Fitting a nanobody to a bacterial transcriptional regulator

The surface this nanobody covers is a patch of helices and loops on a bacterial transcriptional regulator. Much of it is polar, with acidic aspartates and basic arginines lying alongside a few small hydrophobic spots.

Target sequence: MALFGASTEYILHSLLWLVENPEPVSSLDLAELQNIPAAFVAKQLPKLEKAGILKACEGLRGGYRLARPPEAINVLDVVDAVEGRKTLFNCQEIRGRCALFQDNPPEWASRGVCSIHGVMLRAEQAMRHELSQTSLADLVQSVRDKSPPPFLGEARSWFEERAQTRRTAQVRKRRQRDNQSIHPPQGKTNNA

Starting nanobody: DVQLVESGGGSVQAGGSLRLSCAASGRTSDILMIAWFRQAPGKEREFVVAINWKKGRPSYADSVKGRFTISVDNAKDTVYLQMNSLKPEDTAVYYCAAVLLGTSFATSEAYWGLGTQVTVSS

Here is the predicted structure of the unmutated complex.
Amino acid sequence: MALFGASTEYILHSLLWLVENPEPVSSLDLAELQNIPAAFVAKQLPKLEKAGILKACEGLRGGYRLARPPEAINVLDVVDAVEGRKTLFNCQEIRGRCALFQDNPPEWASRGVCSIHGVMLRAEQAMRHELSQTSLADLVQSVRDKSPPPFLGEARSWFEERAQTRRTAQVRKRRQRDNQSIHPPQGKTNNA
Amino acid sequence: DVQLVESGGGSVQAGGSLRLSCAASGRTSDILMIAWFRQAPGKEREFVVAINWKKGRPSYADSVKGRFTISVDNAKDTVYLQMNSLKPEDTAVYYCAAVLLGTSFATSEAYWGLGTQVTVSS
Repeated sequence: MALFGASTEYILHSLLWLVENPEPVSSLDLAELQNIPAAFVAKQLPKLEKAGILKACEGLRGGYRLARPPEAINVLDVVDAVEGRKTLFNCQEIRGRCALFQDNPPEWASRGVCSIHGVMLRAEQAMRHELSQTSLADLVQSVRDKSPPPFLGEARSWFEERAQTRRTAQVRKRRQRDNQSIHPPQGKTNNA
Repeated sequence: DVQLVESGGGSVQAGGSLRLSCAASGRTSDILMIAWFRQAPGKEREFVVAINWKKGRPSYADSVKGRFTISVDNAKDTVYLQMNSLKPEDTAVYYCAAVLLGTSFATSEAYWGLGTQVTVSS
């Protein structure tokens, strides 16, 4: 079992697409682009908004956009928002329970952080240090270095096409409220 | 282990200017990024600007681009925020925040100043 769940992976990828798209993107579009469950994406994005990583935008052009520039969002921001602040080790202070102390542990036996706990704390710090040094901007640049230039533009076009389809549908709905439909079998949408 | 002290807040009329300072002390060599956030009454704290501590490369929120300028004086471990063309909607408590190695703005482990009030009258 991986230390970080699929939530972290799916959300980091979702955020990379938001870096490349200046307009707000719906949780449904993010899920469909990546072929991941829509309910999952919809559940996670509010956590990122609460953490100040995303901003929800309402209305016809609704969705989410980054609340900070990608240079100001590091991978640790995202991990902490999705997973919560995790400690890798919860010391039980076993060294003070030694039978040789006969229920009277000396002061030196509990002084400071034990060697095992110290190693685990340094490992946790090393992991957090690494995650804090990489920004979303760095990750996007890595994708750009590895992918053909049109690839990221194709995603932007995909989002724009879906947003346009939603806008077109809303215009038809408004026109239908304003107009009477006389001939349902004709199939026309915007001449009413 | 970093302490941040903001100063330079005050009241100005719309169109005016203020210069905020954020003096850092303690483990300043471990700072990766310094940012300004602001919070108006009854609203969520929002990002204003960040600057990479070592590289000096700033990133601004759209709402302040062209009006605000951030800079770092590494000799004094101080960040300045020059705020020009101030608007009533800029009224807020401005907080300086630091991300150190192994911390993030999304956790209680980020270091925050106590804030300085900026009030812009119409």

Every structure and binding effect here is computed by a structure prediction model, not measured. Residues are numbered sequentially along each chain, without an antibody numbering scheme.

At the start, the nanobody's third binding loop, CDR3, lies across target L76, D77, D80, R85 and the helical stretch from R128 to Q133. Framework and CDR residues also cover the target loop carrying R68, P69 and A72. Each mutant changes the nanobody and is compared with the template, the best design so far.

1. Problem: What does F105K, in CDR3, do? Solution: It comes out behind in the prediction and is dropped. Binder F105 rests against target R68 while its backbone hydrogen-bonds to target D77. With lysine, the nanobody cannot be placed reliably. An aromatic ring is a good neighbour for arginine, and a second positive charge probably is not.

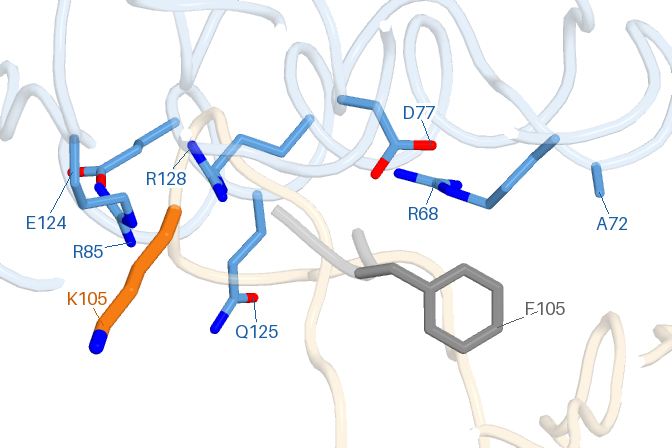
F105K overlaid on the template's pose near target R68 and D77, with the old side chain gray, the new one orange and target residues blue. These views use one predicted model apiece and draw its polar contacts as dashes; the text goes by what most predictions agree on, which may be fewer bonds.

2. Problem: How does the CDR3 mutation T103L fare? Solution: The prediction puts it behind, so the template stays. Binder T103 only grazes target N74, L76 and S132, yet the leucine mutant has no dependable binding position. A lightly contacting residue may still have little room to grow.

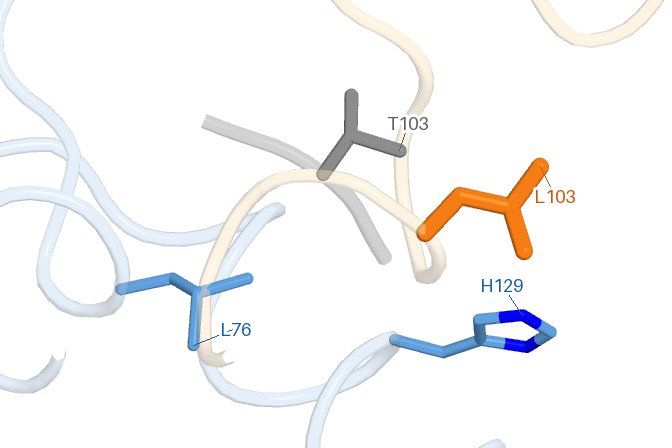
T103L overlaid on the template's pose, beside target L76 and H129.

3. Problem: What happens with M33L and I34V together in CDR1? Solution: This mutant comes out far ahead in the prediction and becomes the template. Binder L33 sits against target A72, as methionine did, and position 34 has no lasting target contact either way. The new contacts appear in CDR3, where binder A106 now meets target D80 and A81, and binder T107 meets target R85. Shorter CDR1 side chains may let CDR3 settle differently, though neither mutation can be credited alone.

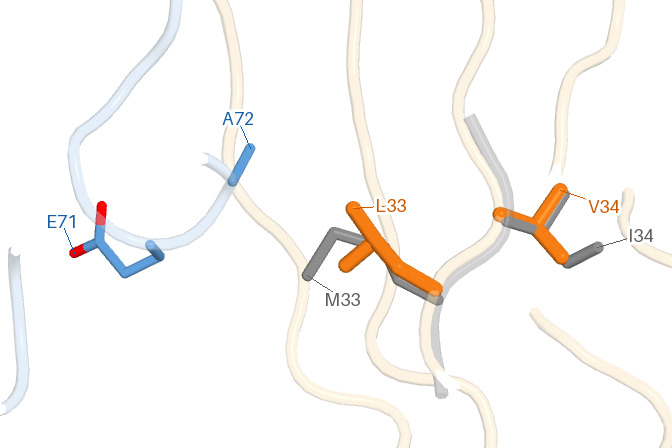
M33L and I34V, with target E71 and A72.

4. Problem: What is the effect of L101N in CDR3? Solution: It comes out about level in the prediction, and leucine stays. Binder L101 lies against target H129 and Q133. Asparagine keeps the H129 contact and hydrogen-bonds to Q133 instead. On this polar stretch of helix, exchanging some packing for a hydrogen bond appears to be an even trade.

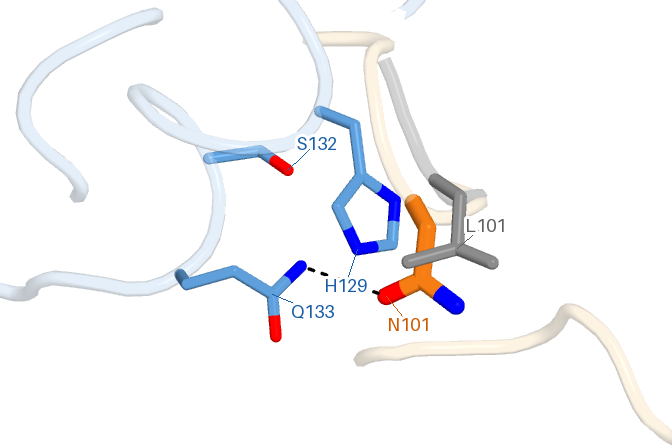
L101N, with target H129, S132 and Q133.

5. Problem: How do L32V in CDR1 and F105L in CDR3 perform together? Solution: The pair falls behind in the prediction and is set aside. Binder L32 touches target S132, a contact the shorter valine does not hold. Binder L105 keeps both the contact with target R68 and the backbone hydrogen bond to target D77. The cost could lie in the lost reach, the lost aromatic ring, or both.

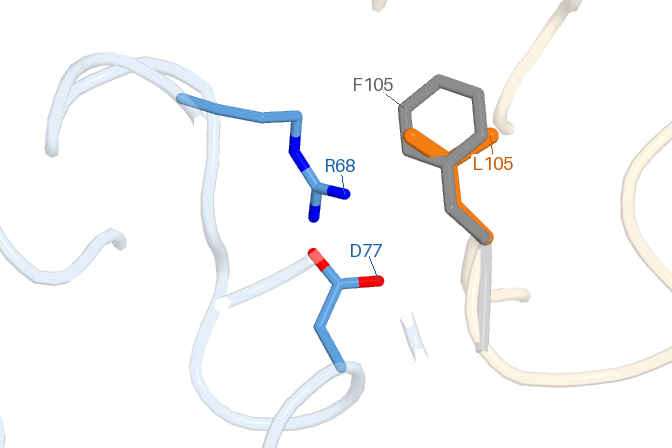
F105L, with target R68 and D77.

6. Problem: What about A50Y in CDR2 with L101R in CDR3? Solution: This mutant lands far behind in the prediction, and neither mutation is kept. In the template, binder A50 just brushes target A72, and binder L101 meets target H129 and Q133. The mutant's placement is uncertain. Tyrosine may crowd the target loop, or arginine may sit poorly by a helix already bearing target R128, but the two effects cannot be separated.

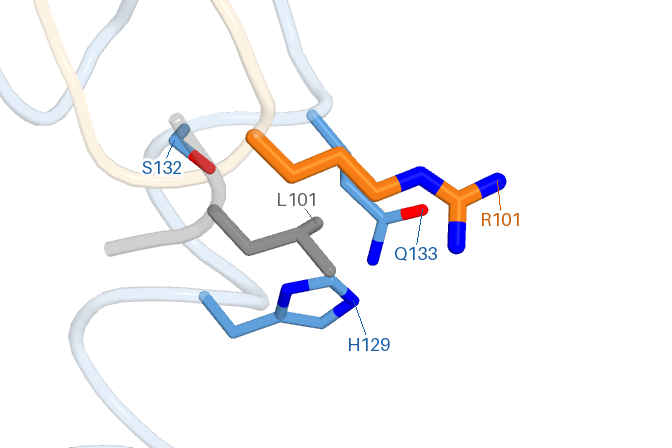
L101R, with target H129, S132 and Q133.

7. Problem: What follows from the adjacent CDR3 mutations G102N and T103Q? Solution: The prediction leaves them far behind, and the template stands. The backbone of binder G102 hydrogen-bonds to target R128 and S132, while binder T103 skims those residues and target N74 and L76. With both enlarged, no trustworthy complex emerges. The loop probably runs too close to the helix for this much added bulk.

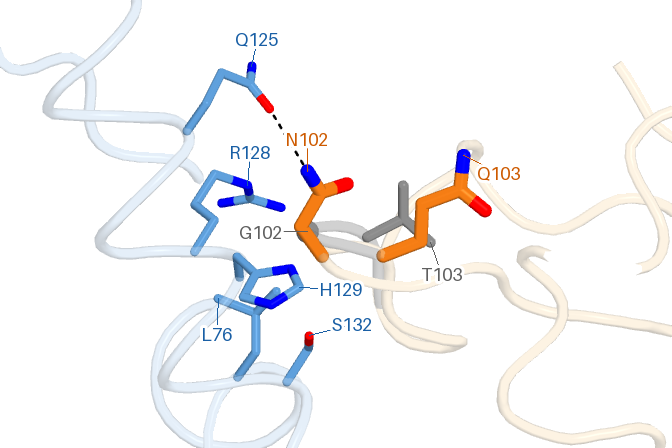
G102N and T103Q, with target L76, R128, H129 and S132.

8. Problem: How does G102N fare when paired with S59D in CDR2? Solution: This pair comes out far behind in the prediction and is discarded. Binder S59 ordinarily rests on target P69, and binder G102 bonds to target R128 and S132, but the mutant cannot be positioned with confidence. Suspicion falls on G102N, shared with the previous mutant, although a new negative charge near target E71 could also contribute.

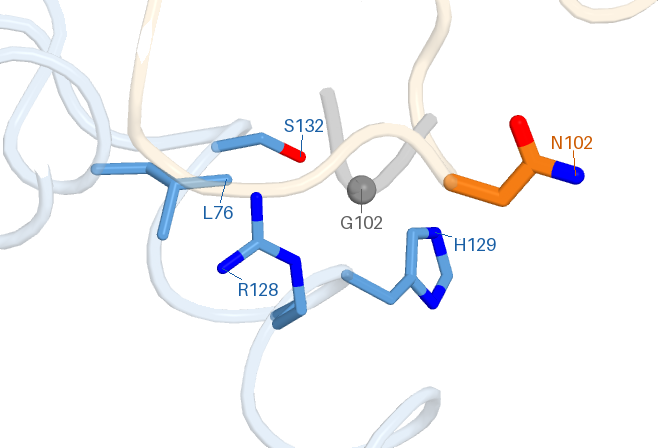
G102N overlaid on the template's pose, with target L76, R128, H129 and S132.

9. Problem: What does V99I, near the start of CDR3, change? Solution: It comes out ahead in the prediction and joins the template. Valine has no persistent target contact, whereas isoleucine, one carbon larger, just reaches target N74. Meanwhile binder L33 loses its packing against target A72. These small shifts do not clearly explain the gain; better support of the loop from within is one possibility.

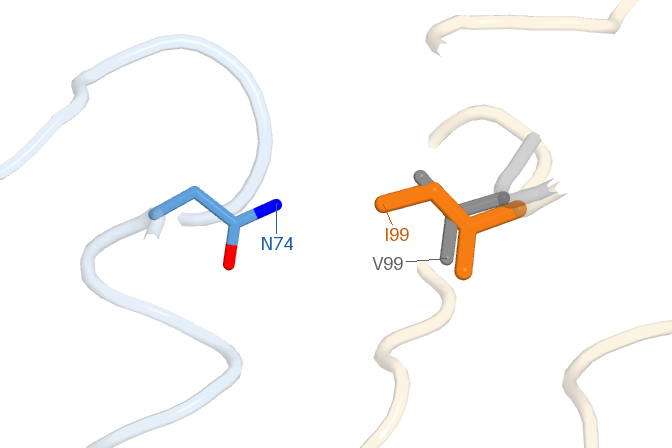
V99I, with target N74.

10. Problem: Where does T103S, in CDR3, place? Solution: Mutant and template finish roughly even in the prediction, so threonine remains. Both residues make the same glancing contacts with target N74, L76, R128 and S132. Serine keeps the hydroxyl and gives up a methyl group that apparently contributes little.

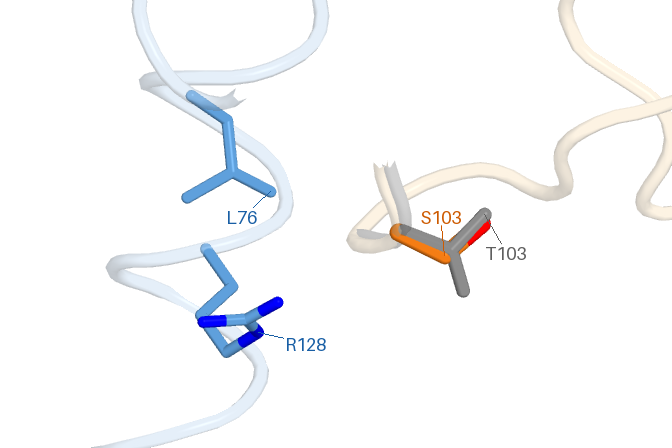
T103S, with target L76 and R128.

11. Problem: What comes of S104E in CDR3? Solution: It drops far behind in the prediction and is not carried forward. Binder S104 nestles against target L76 and D77 and hydrogen-bonds to target D80. The mutant docks differently, with its glutamate against target H13. A longer, negatively charged side chain is probably unwelcome beside two aspartates.

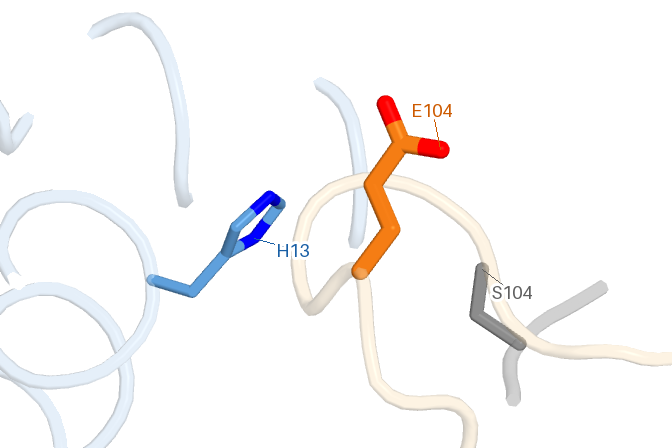
S104E with the two nanobodies superimposed, beside target H13.

12. Problem: What does G102R do in CDR3 on its own? Solution: The mutant comes out behind in the prediction, and glycine stays. The backbone hydrogen bonds to target R128 and S132 disappear as the nanobody adopts another pose, in which the arginine only brushes target E32, L33, Q34 and N35. This single mutation supports the idea that the close approach to the helix depends on glycine's small size or backbone freedom.

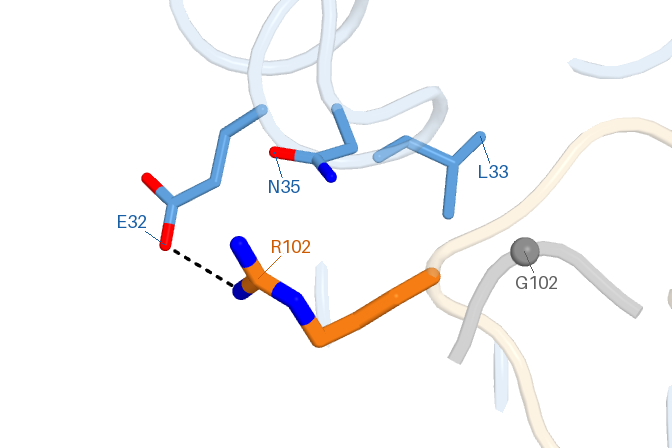
G102R with the two nanobodies superimposed, beside target E32, L33 and N35.

13. Problem: How does the CDR3 mutation T107A turn out? Solution: It moves ahead in the prediction and gives the new template. Alanine lies against target D80 and R85, just as threonine does. Binder E109 stops packing against target R85 but still forms a salt bridge with it. No new contact accounts for the gain, though a smaller side chain may fit more easily beside these charged residues.

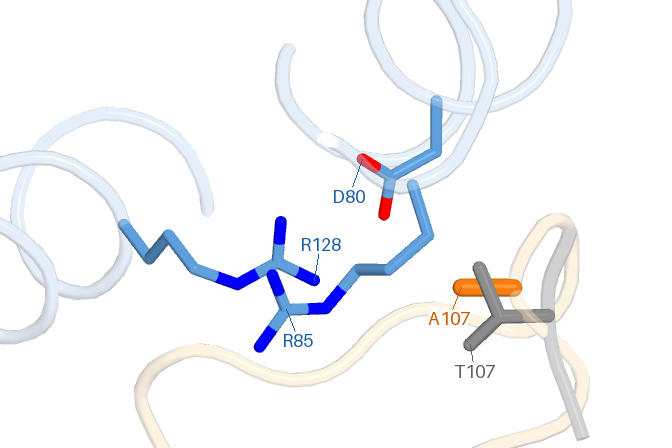
T107A, with target D80, R85 and R128.

14. Problem: What happens when CDR3 takes both G102F and S104I? Solution: The prediction places this mutant far behind, leaving the template unchanged. The hydrogen bonds from binder G102 to target R128 and S132, and from binder S104 to target D80, are gone. In a different pose, the phenylalanine meets target L33 and Q34, and the isoleucine meets target W17 and V143. The bulky hydrophobic pair seems ill suited to the original polar site.

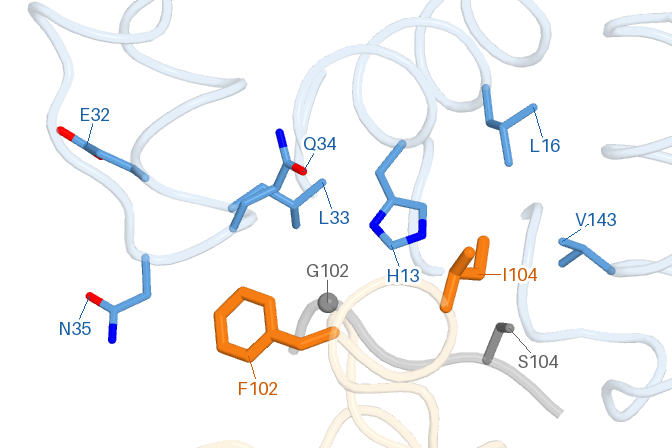
G102F and S104I with the two nanobodies superimposed, near target L33, Q34 and V143.

15. Problem: What is the result of L32S in CDR1 plus T103L in CDR3? Solution: Together they come out far behind in the prediction and are dropped. Binder L32 packs against target S132, which serine only grazes. At binder position 103, light contacts with target N74, L76 and S132 give way to light contacts with target L76 and R128. T103L trails by itself on an earlier template, so it probably contributes, while the share due to L32S is unknown.

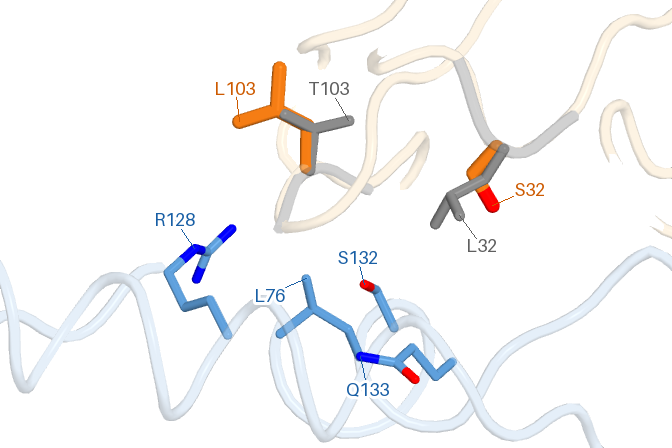
L32S and T103L, with target L76, R128, S132 and Q133.

16. Problem: How do L32P in CDR1 and E109W in CDR3 fare together? Solution: They finish far behind in the prediction, and the template holds. Binder L32 contacts target S132, and binder E109 forms salt bridges with target R85 and R128 despite lying near the target's negative D80. The mutant has no reliable pose. Tryptophan cannot make those salt bridges and proline may distort CDR1, so either could be responsible.

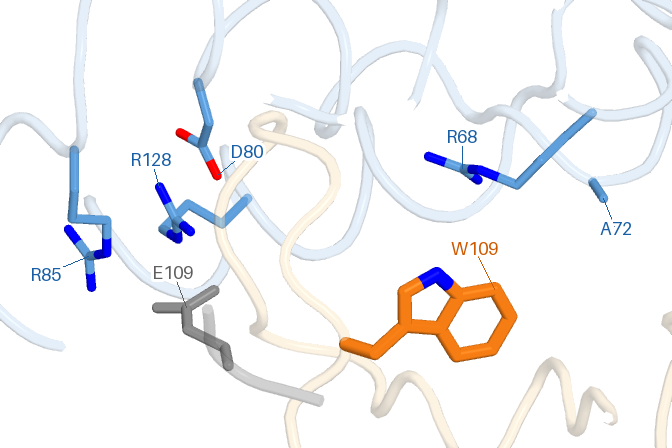
E109W overlaid on the template's pose, with target D80, R85 and R128.

The best design overall carries M33L, I34V, V99I and T107A. It comes out far ahead of the starting nanobody in the prediction, and its interface is modelled with confidence.

Final nanobody: DVQLVESGGGSVQAGGSLRLSCAASGRTSDILLVAWFRQAPGKEREFVVAINWKKGRPSYADSVKGRFTISVDNAKDTVYLQMNSLKPEDTAVYYCAAILLGTSFAASEAYWGLGTQVTVSS

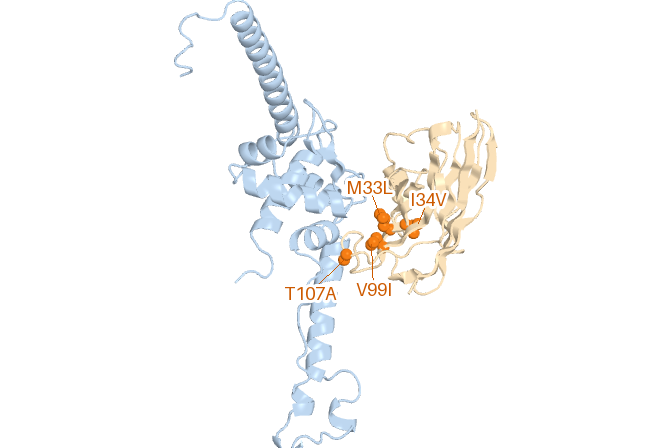
The whole final complex, with the target pale blue, the nanobody pale orange and the side chains changed by M33L, I34V, V99I and T107A as orange spheres.

What does this target want from a binder? The predictions favor a CDR3 that lies close to the helices and bonds through its backbone: binder G102 to target R128 and S132, and binder F105 and A106 to target D77. Binder S104 adds a hydrogen bond to target D80, and the acidic binder E109 pairs with target R85 and R128. Around them, binder L32 rests on target S132, while binder F37, F47 and S59 cover the target loop from R68 to A72.

On the nanobody, the predictions favor glycine at 102, threonine or serine at 103, serine at 104, phenylalanine at 105 and alanine at 107. Position 101 accepts leucine or asparagine. The predicted gains come from modest changes around the hydrogen-bonding core: alanine at 107, isoleucine at 99, and leucine at 33 together with valine at 34.

The predictions disfavor bulk at binder positions 102 and 103, a negative charge at 104 and a positive charge at 105. They also lean toward keeping binder L32, A50, S59 and E109, with less certainty, because those positions change only alongside another mutation.